# Changing a minibinder against a Kaiserbacteria peptidase domain protein

The target was the Peptidase S24/S26A/S26B/S26C domain-containing protein from Candidatus Kaiserbacteria.

Target sequence: MAGFGSPIDDGRDVGSLEAWLLADPDATYLISMDGDALLDAQIAPGDFLLTQRTRTVRAGDIVVAEIDGDYVVRFLRKNGRGEQYLEAANDAYPKLVPQESLNIEGKVIACIRKYGSE

Starting binder: SDDDDKKELAKLSAEYLALLKKALKVLKAMKKDAKKNKKAAKKLKKQLWSFFDKAQKLFYKTKDKKIKKTLIRYNKVVVRIVQILIQMMMN

Predicted starting complex, target first:
Amino acid sequence: MAGFGSPIDDGRDVGSLEAWLLADPDATYLISMDGDALLDAQIAPGDFLLTQRTRTVRAGDIVVAEIDGDYVVRFLRKNGRGEQYLEAANDAYPKLVPQESLNIEGKVIACIRKYGSE
Amino acid sequence: SDDDDKKELAKLSAEYLALLKKALKVLKAMKKDAKKNKKAAKKLKKQLWSFFDKAQKLFYKTKDKKIKKTLIRYNKVVVRIVQILIQMMMN
């Protein structure tokens, strides 16, 4: 269930599904959004972010990243010199320019919001 | 070739067990004080991804179905631990 980035699932047995999951070089997992830094991108606290480990990310992607020791979820941006920085979708949050480190943990490929039964 | 795959699996299995033992220690420490233990968590996460890549490499190389099944089980647990570590480091 978790971690499917492939467009094809042919309904094979559990062993086939497990083999397909391992064959995907980009493991996927869920991260819970704990803040409102992406509220203007319609990602709210409590949303689940389907996150893909990937070697390739681009400006405009939403990333789970380590920046200067802190783990955050932000838009990846690039300035005119090709330097990467992180940006919220919320005016309350400043642009984050790496001073010591920027390590991209994964790309957010879907936002999942559970609506509870009341 | 089969014997070589079994030997490689044995090395990975030993590494896997050592990583699980380390993960228990790190996760317990993170529950007590996540900020103090972030460095250990990041190091463990790097080791878990390194193991993931090695297991995936053997998975593609081997024709042994039992070895493939074992590697799938290992990497499912590895990804789960990485997920927990990342989530704890965000909170």
């Amino acid at each position: 269930m978790a971690g499917f980035g492939s467009p094809i699932d042919d309904g094979r047995d559990v062993g086939s599904l497990e083999a397909w999951l391992l064959a995907d070089p980009d493991a996927t997992y869920l991260i819970s959004m704990d803040g409102d830094a992406l509220l203007d991108a319609q990602i709210a606290p409590g949303d689940f972010l389907l996150t893909q480990r990937t070697r390739t990310v681009r400006a405009g992607d939403i990333v789970v990243a380590e920046i200067d020791g802190d783990y955050v979820v932000r838009f990846l941006r690039k300035n005119g010199r090709g330097e990467q920085y992180l940006e919220a979708a919320n005016d309350a949050y400043p642009k984050l320019v790496p001073q010591e480190s920027l390590n991209i943990e994964g790309k957010v490929i879907a936002c999942i919001r559970k609506y509870g039964s009341e | 070739s089969d014997d070589d795959d079994k030997k490689e699996l044995a090395k990975l299995s030993a590494e896997y067990l050592a990583l699980l033992k380390k993960a228990l220690k790190v996760l317990k420490a993170m529950k007590k004080d996540a900020k103090k233990n972030k460095k250990a968590a990041k190091k463990l996460k790097k080791q878990l991804w390194s193991f993931f890549d090695k297991a995936q490499k053997l998975f593609y190389k081997t024709k042994d179905k039992k070895i493939k099944k074992t590697l799938i089980r290992y990497n499912k647990v590895v990804v789960r631990i990485v997920q927990i570590l990342i989530q704890m480091m965000m909170n």

All structures and binding effects described here were predicted computationally, not measured in experiments.

## Val82 to Glu, Gln83 to Lys, Gln87 to Val

In the binder's third helix, Gln83 and Gln87 hydrogen-bonded to the target's strand backbone at Leu30 and Ser32, while Val82 made no lasting contact. Against the parent sequence, here the starting binder, the predicted effect was strongly negative. The mutant could not be placed reliably, perhaps because glutamine amides suited that exposed backbone better.

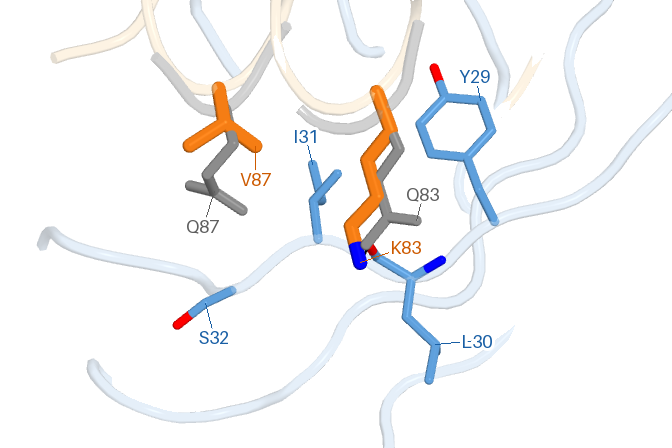
Gln83 to Lys and Gln87 to Val near target Tyr29 through Ser32, with old side chains gray, new ones orange and target residues blue. The close-ups each come from a single predicted structure, whose polar contacts are dashed; a bond that most other predictions lack is treated as absent in the text.

## Val79 to Leu, Gln83 to Phe, Asn91 to Tyr

Val79 and Gln83 both rested against target Tyr29, and the terminal Asn91 grazed target Asp34. This mutant had a large negative predicted effect. Leu79 met target Ala27 instead, and Tyr91 leaned on Asp34. Phe83 still reached Tyr29 but could not hydrogen-bond to target Leu30, a likely cost.

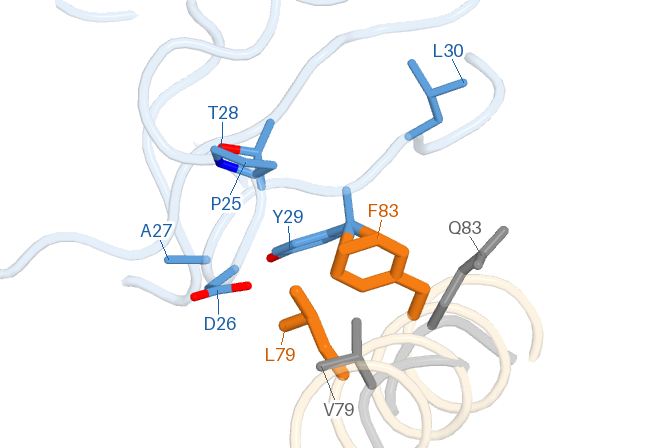
Gln83 to Phe and Val79 to Leu beside target Pro25 through Leu30.

## Lys42 to Ser, Phe59 to Asp, Lys76 to Glu

Lys42 and Lys76 formed salt bridges with target Glu66 and Glu18, respectively, and Phe59 covered target Leu22. The predicted effect was roughly neutral, and the parent sequence stayed. Ser42 only skimmed target Tyr71, while Asp59 and Glu76 made no stable contact. The lost interactions were apparently dispensable, plausibly because exposed salt bridges compete with water.

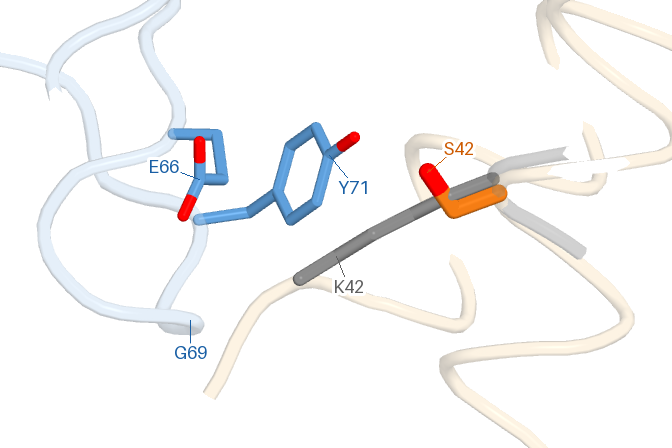
Lys42 to Ser near target Glu66, Gly69 and Tyr71.

## Asp2 to Asn, Ile86 to Leu, Met90 to Leu

Asp2 lay outside the interface. In the third helix, Ile86 touched target Tyr29, Ile31, Tyr71 and Glu105, and Met90 touched target Ile31, Tyr71 and Val73. The predicted effect was positive, making this the new parent sequence.

Leu86 gave up Ile31, Leu90 added target Val72, and Asn2 remained clear of the target. Leucine favors helices more than isoleucine and is less flexible than methionine, which may have suited this hydrophobic patch, although no change was tested alone.

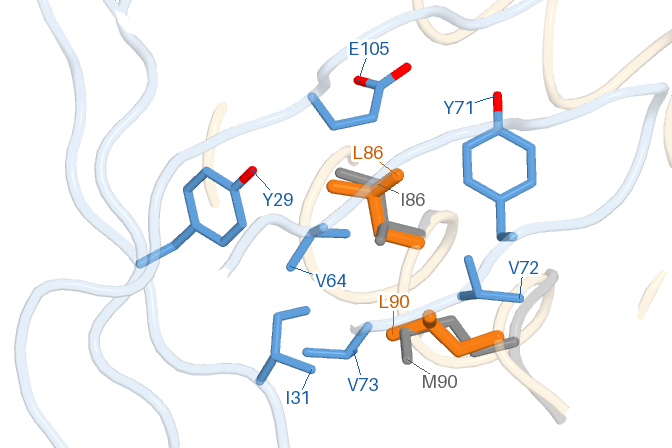
Met90 to Leu and Ile86 to Leu among target Tyr29, Ile31, Tyr71 and Val73.

## Phe52 to His, Tyr74 to Gln, Asn91 to Gln

Phe52 sat against target Ala27, Asn91 now hydrogen-bonded to target Asp34, and Tyr74 had no regular partner. The predicted effect came out about neutral, so nothing was carried forward. His52 met target Phe4, Gln91 brushed target Asp70, and Gln74 stayed free. The terminal hydrogen bond seemed optional.

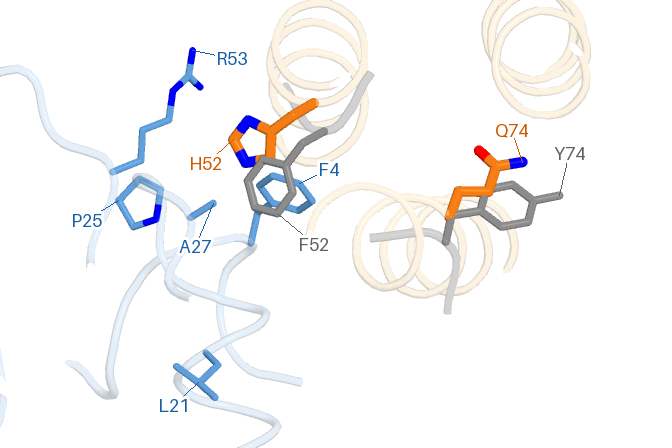
Phe52 to His and Tyr74 to Gln near target Phe4, Pro25, Ala27 and Arg53.

## Lys42 to Trp, Tyr60 to Leu, Leu90 to Ile

Lys42 paired with target Glu66, Tyr60 hydrogen-bonded to the target backbone at Leu22 and Ala23, and Leu90 occupied the patch around target Val73. Together the changes had a negative predicted effect. Trp42 hardly reached target Tyr71, Leu60 lost contact, and Ile90 traded target Val72 for Val64. Since the binder had tolerated losing the Lys42 salt bridge, looser contact around Leu22 or isoleucine's different branching seemed likelier causes.

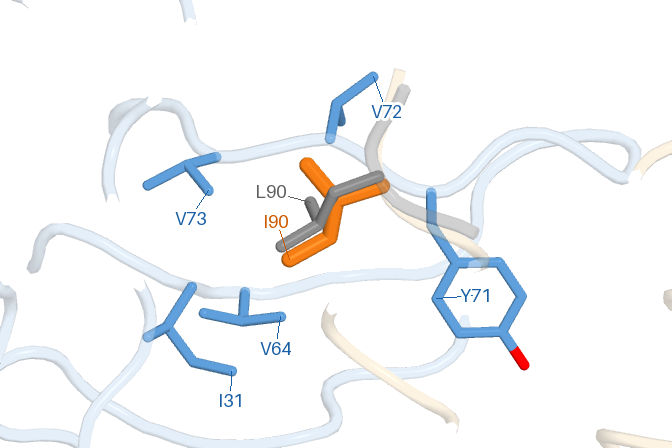
Leu90 to Ile among target Ile31, Val64, Tyr71, Val72 and Val73.

## Gln56 to Leu, Leu71 to Ile, Gln87 to Met

Gln56, in the second helix, hydrogen-bonded to the target backbone at Leu22 and Asp24, as Gln87 did at Ser32. Leu71 grazed target Leu22. The predicted effect proved negative. Leu56 lay against target Ala23 and Pro25, Met87 against target Ile31 and Ser32, and Ile71 lost touch. The new nonpolar contacts probably could not repay the missing hydrogen bonds.

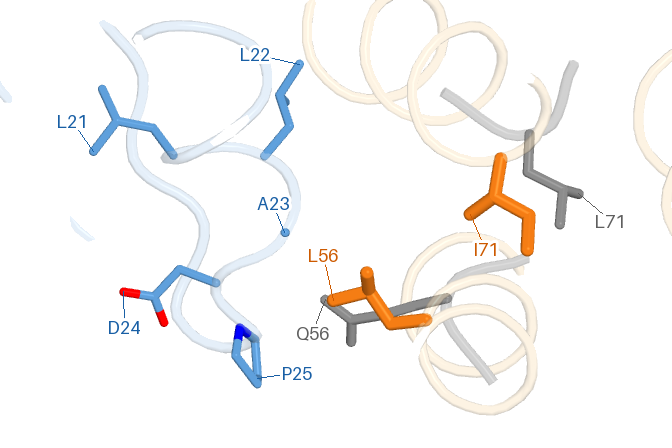
Gln56 to Leu and Leu71 to Ile beside target Leu21 through Pro25.

## Phe52 to Leu, Ile72 to Trp, Leu90 to Val

Phe52 contacted target Ala27, Ile72 lay against the target helix at Glu18 and Leu22, and Leu90 reached target Ile31 and Tyr71 through Val73. Here the predicted effect was strongly negative. The binder shifted, with Trp72 meeting target Ala2, Phe4 and Ser6, Leu52 making only glancing contacts, and Val90 retaining just Tyr71. Tryptophan may have been too bulky for its site and valine too short.

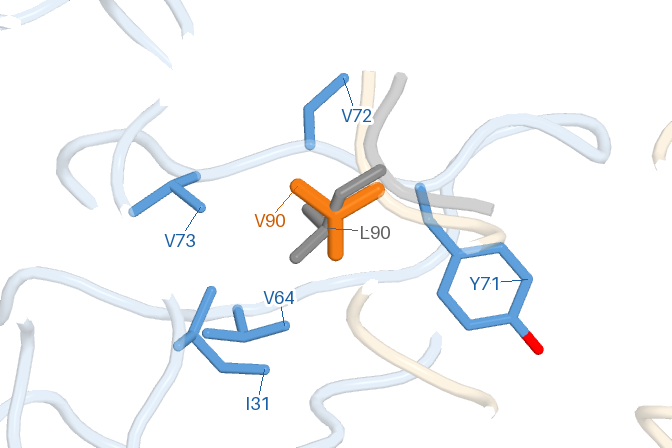
Leu90 to Val near target Ile31, Val64, Tyr71, Val72 and Val73.

## Lys42 to Arg, Val79 to Glu, Met89 to Phe

Lys42 bridged to target Glu66, Val79 touched target Ala27 and Tyr29, and Met89 touched target Tyr71. A negative predicted effect followed. Arg42 and Phe89 kept those partners, but Glu79 lost Tyr29, and the binder's Tyr60 lost its hydrogen bonds. Putting a charge at the largely nonpolar site of Val79 was a plausible cause.

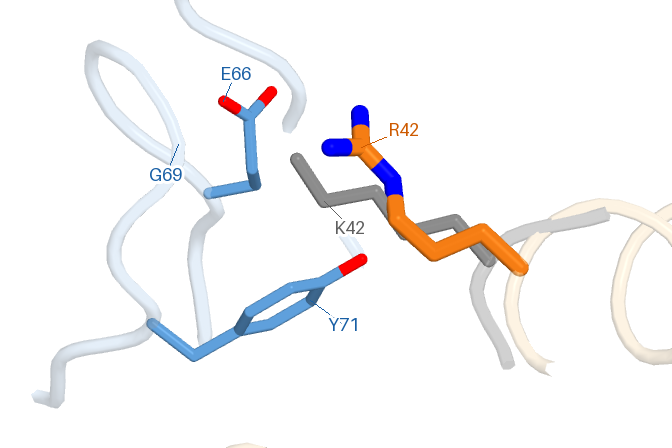
Lys42 to Arg beside target Glu66, Gly69 and Tyr71.

## Lys38 to Phe, Lys45 to Arg, Tyr60 to Ser

Along the second helix, Lys38 and Lys45 paired with target Asp70 and Glu105, respectively, while Tyr60 bonded to the target backbone at Leu22 and Ala23. For this mutant the predicted effect was negative. Phe38 settled against target Tyr71, Arg45 kept its salt bridge, and Ser60 lost contact. The binder's Lys35 took over Asp70, so losing Tyr60 may have mattered more than losing the charge.

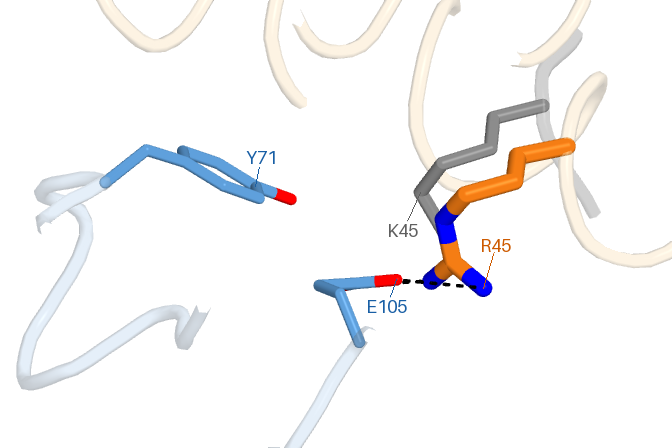
Lys45 to Arg beside target Tyr71 and Glu105.

## Lys45 to Met, Gln83 to Glu, Gln87 to Lys

Lys45 touched target Tyr71 and paired with target Glu105, while the glutamines bonded to the target backbone at Leu30 and Ser32. The predicted effect was negative by a wide margin. Met45 kept only Tyr71, and Lys87 scarcely reached Ser32. Glu83 retained a modelled hydrogen bond to Leu30, so that bond alone was not enough. Partly burying a charge there may have been costly.

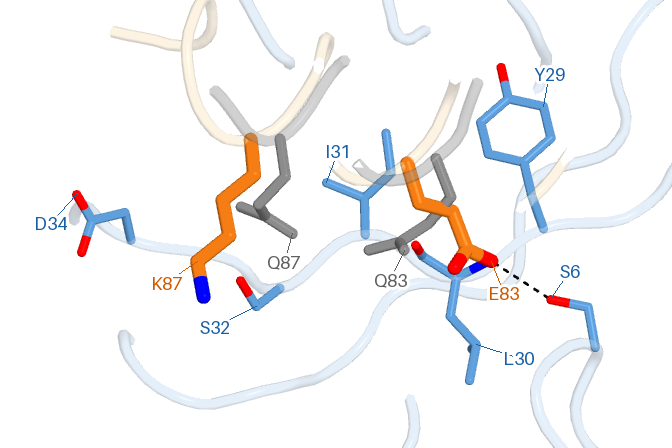
Gln83 to Glu and Gln87 to Lys near target Tyr29 through Ser32 and Asp34.

## Asn75 to Trp, Val79 to Ile, Leu86 to His

Along the third helix, Asn75 touched target Leu22, Val79 touched target Ala27 and Tyr29, and Leu86 touched target Tyr29, Tyr71 and Glu105. The changes produced a large negative predicted effect. No dependable binding arrangement emerged. Extra bulk at positions 75 and 79, or polar histidine between the target's tyrosines, could have disrupted the fit.

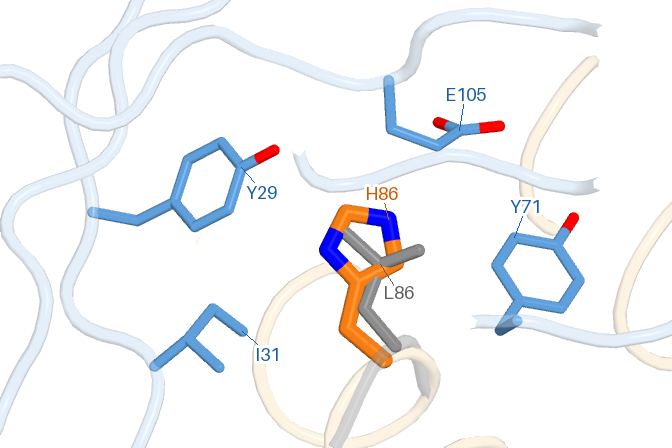
Leu86 to His, overlaid on the parent sequence's pose, near target Tyr29, Ile31, Tyr71 and Glu105.

## Asn75 to Gln, Gln83 to Glu, Leu90 to Pro

Asn75 rested on target Leu22, Gln83 bonded to target Leu30, and Leu90 covered the patch around target Val73. In combination, the predicted effect was sharply negative. The mutant's position on the target was uncertain. Proline lacks a backbone NH and may have distorted the helix end, compounding any cost of a charge at position 83.

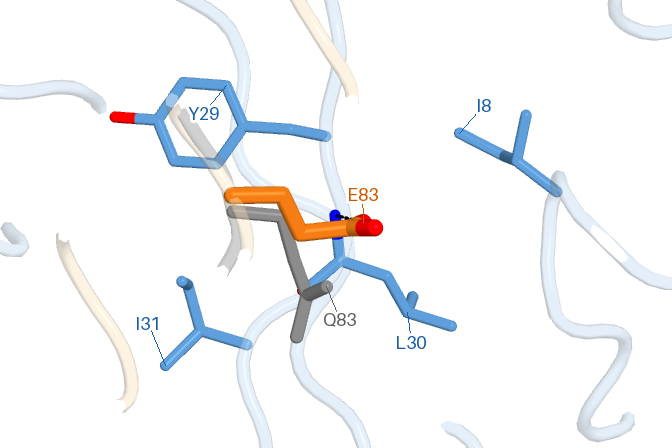
Gln83 to Glu near target Ile8, Tyr29, Leu30 and Ile31.

## Lys7 to Ala, Lys46 to Asn, Val78 to Ala

These residues, one in each binder helix, had no persistent contact with the target. The predicted effect was positive, and the mutant became the parent sequence. None of the replacements engaged the target, and the binder's Lys42 lost touch with target Tyr71, so the contacts did not explain the gain. Alanine's preference for helices may have helped.

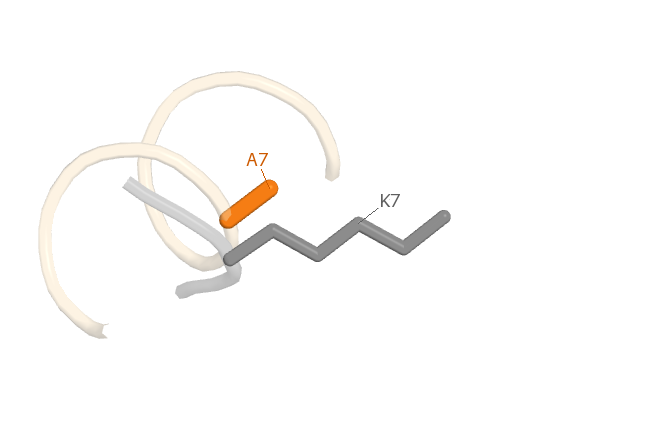
Lys7 to Ala, with no target residue close enough to draw.

## Leu71 to Gln, Asn75 to Asp, Gln83 to Leu

Leu71 grazed target Leu22, Asn75 leaned on it, and Gln83 touched target Tyr29 while bonding to target Leu30. This time the predicted effect was strongly negative. Gln71 and Asp75 kept similar contacts, but Leu83 met only target Ile31. Losing the neutral amide beside the strand probably hurt, as might placing a charge against Leu22.

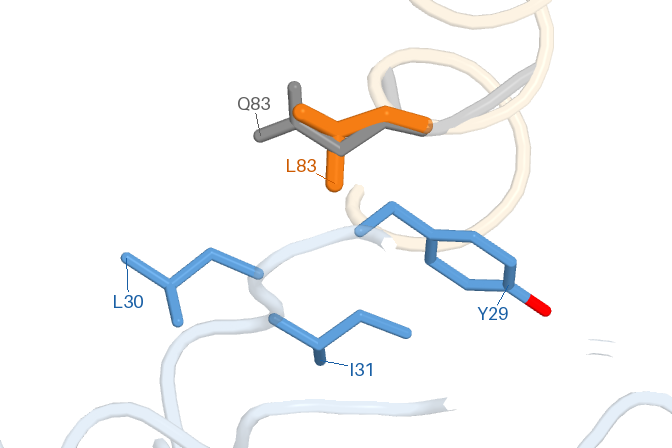
Gln83 to Leu beside target Tyr29, Leu30 and Ile31.

## Leu71 to Val, Ile72 to Lys, Val79 to Ala

Leu71 skimmed target Leu22, Ile72 contacted target Glu18 and Leu22, and Val79 contacted target Tyr29. The mutant showed a negative predicted effect. None of the new side chains held a contact, suggesting that useful nonpolar packing had been lost. With larger and charged replacements also appearing in poorer mutants, position 79 seemed to need valine's size and shape.

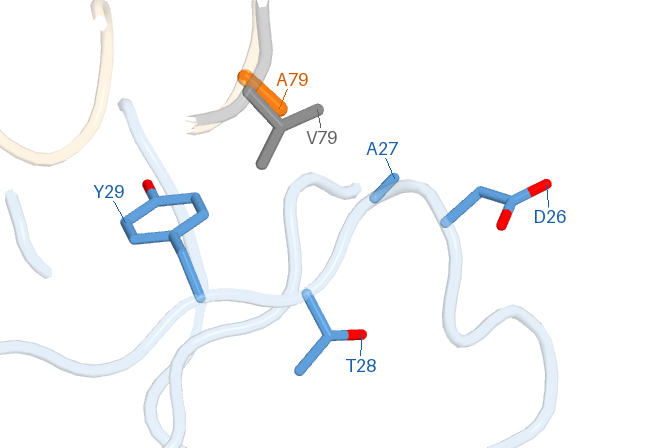
Val79 to Ala near target Asp26 through Tyr29.

## Leu17 to Gln, Leu24 to Glu, Lys25 to Ile

All three lay in the binder's first helix, without lasting target contacts. The predicted effect was essentially neutral, leaving the parent sequence in place. The replacements also stayed clear of the target, which probably explained the tolerance.

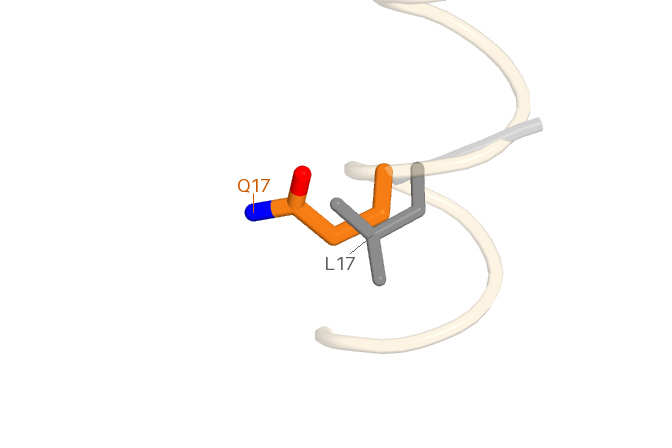
Leu17 to Gln, with no target residue within drawing range.

## What the predictions favored

The best design combined Asp2 to Asn, Lys7 to Ala, Lys46 to Asn, Val78 to Ala, Ile86 to Leu and Met90 to Leu. It improved on the start and had a confidently predicted interface.

Final binder: SNDDDKAELAKLSAEYLALLKKALKVLKAMKKDAKKNKKAAKKLKNQLWSFFDKAQKLFYKTKDKKIKKTLIRYNKVAVRIVQILLQMMLN

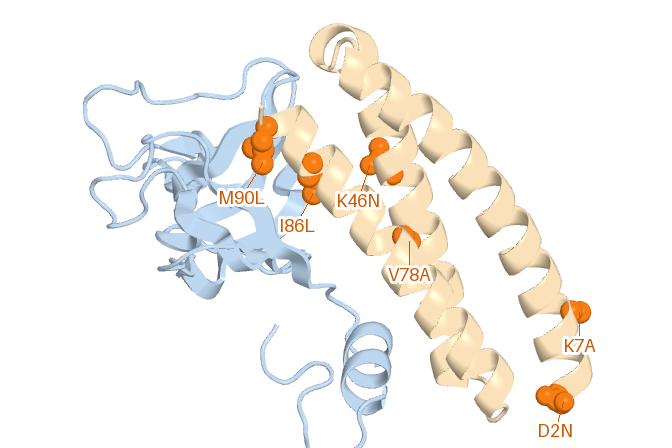
The final complex, with the target pale blue, the binder pale orange and side chains differing from the start as orange spheres.

Because changes came in groups, preferences at single positions remained inferences. The predictions favored a third helix presenting leucines at 86 and 90 to the target's Tyr29, Ile31, Tyr71 and Val73 patch, compact Val79 against target Tyr29, and Ile72 and neutral Asn75 against target Leu22. They also favored glutamines at binder positions 56, 83 and 87 for hydrogen bonding to the target backbone. Every mutant that replaced Gln83 was predicted to be far worse.

On the second helix, the designs that fared best kept Lys38 and Lys45 opposite target acids, and kept Tyr60, although its contacts did not persist in the final model. Trp49 and Asp53 met target Arg53 but were never varied. Lys42, Phe59, Lys76 and Asn91 appeared more forgiving. The predictions argued against charged or nonpolar replacements for the three glutamines, extra bulk or charge at 72, 75 and 79, and valine, isoleucine or proline at 90.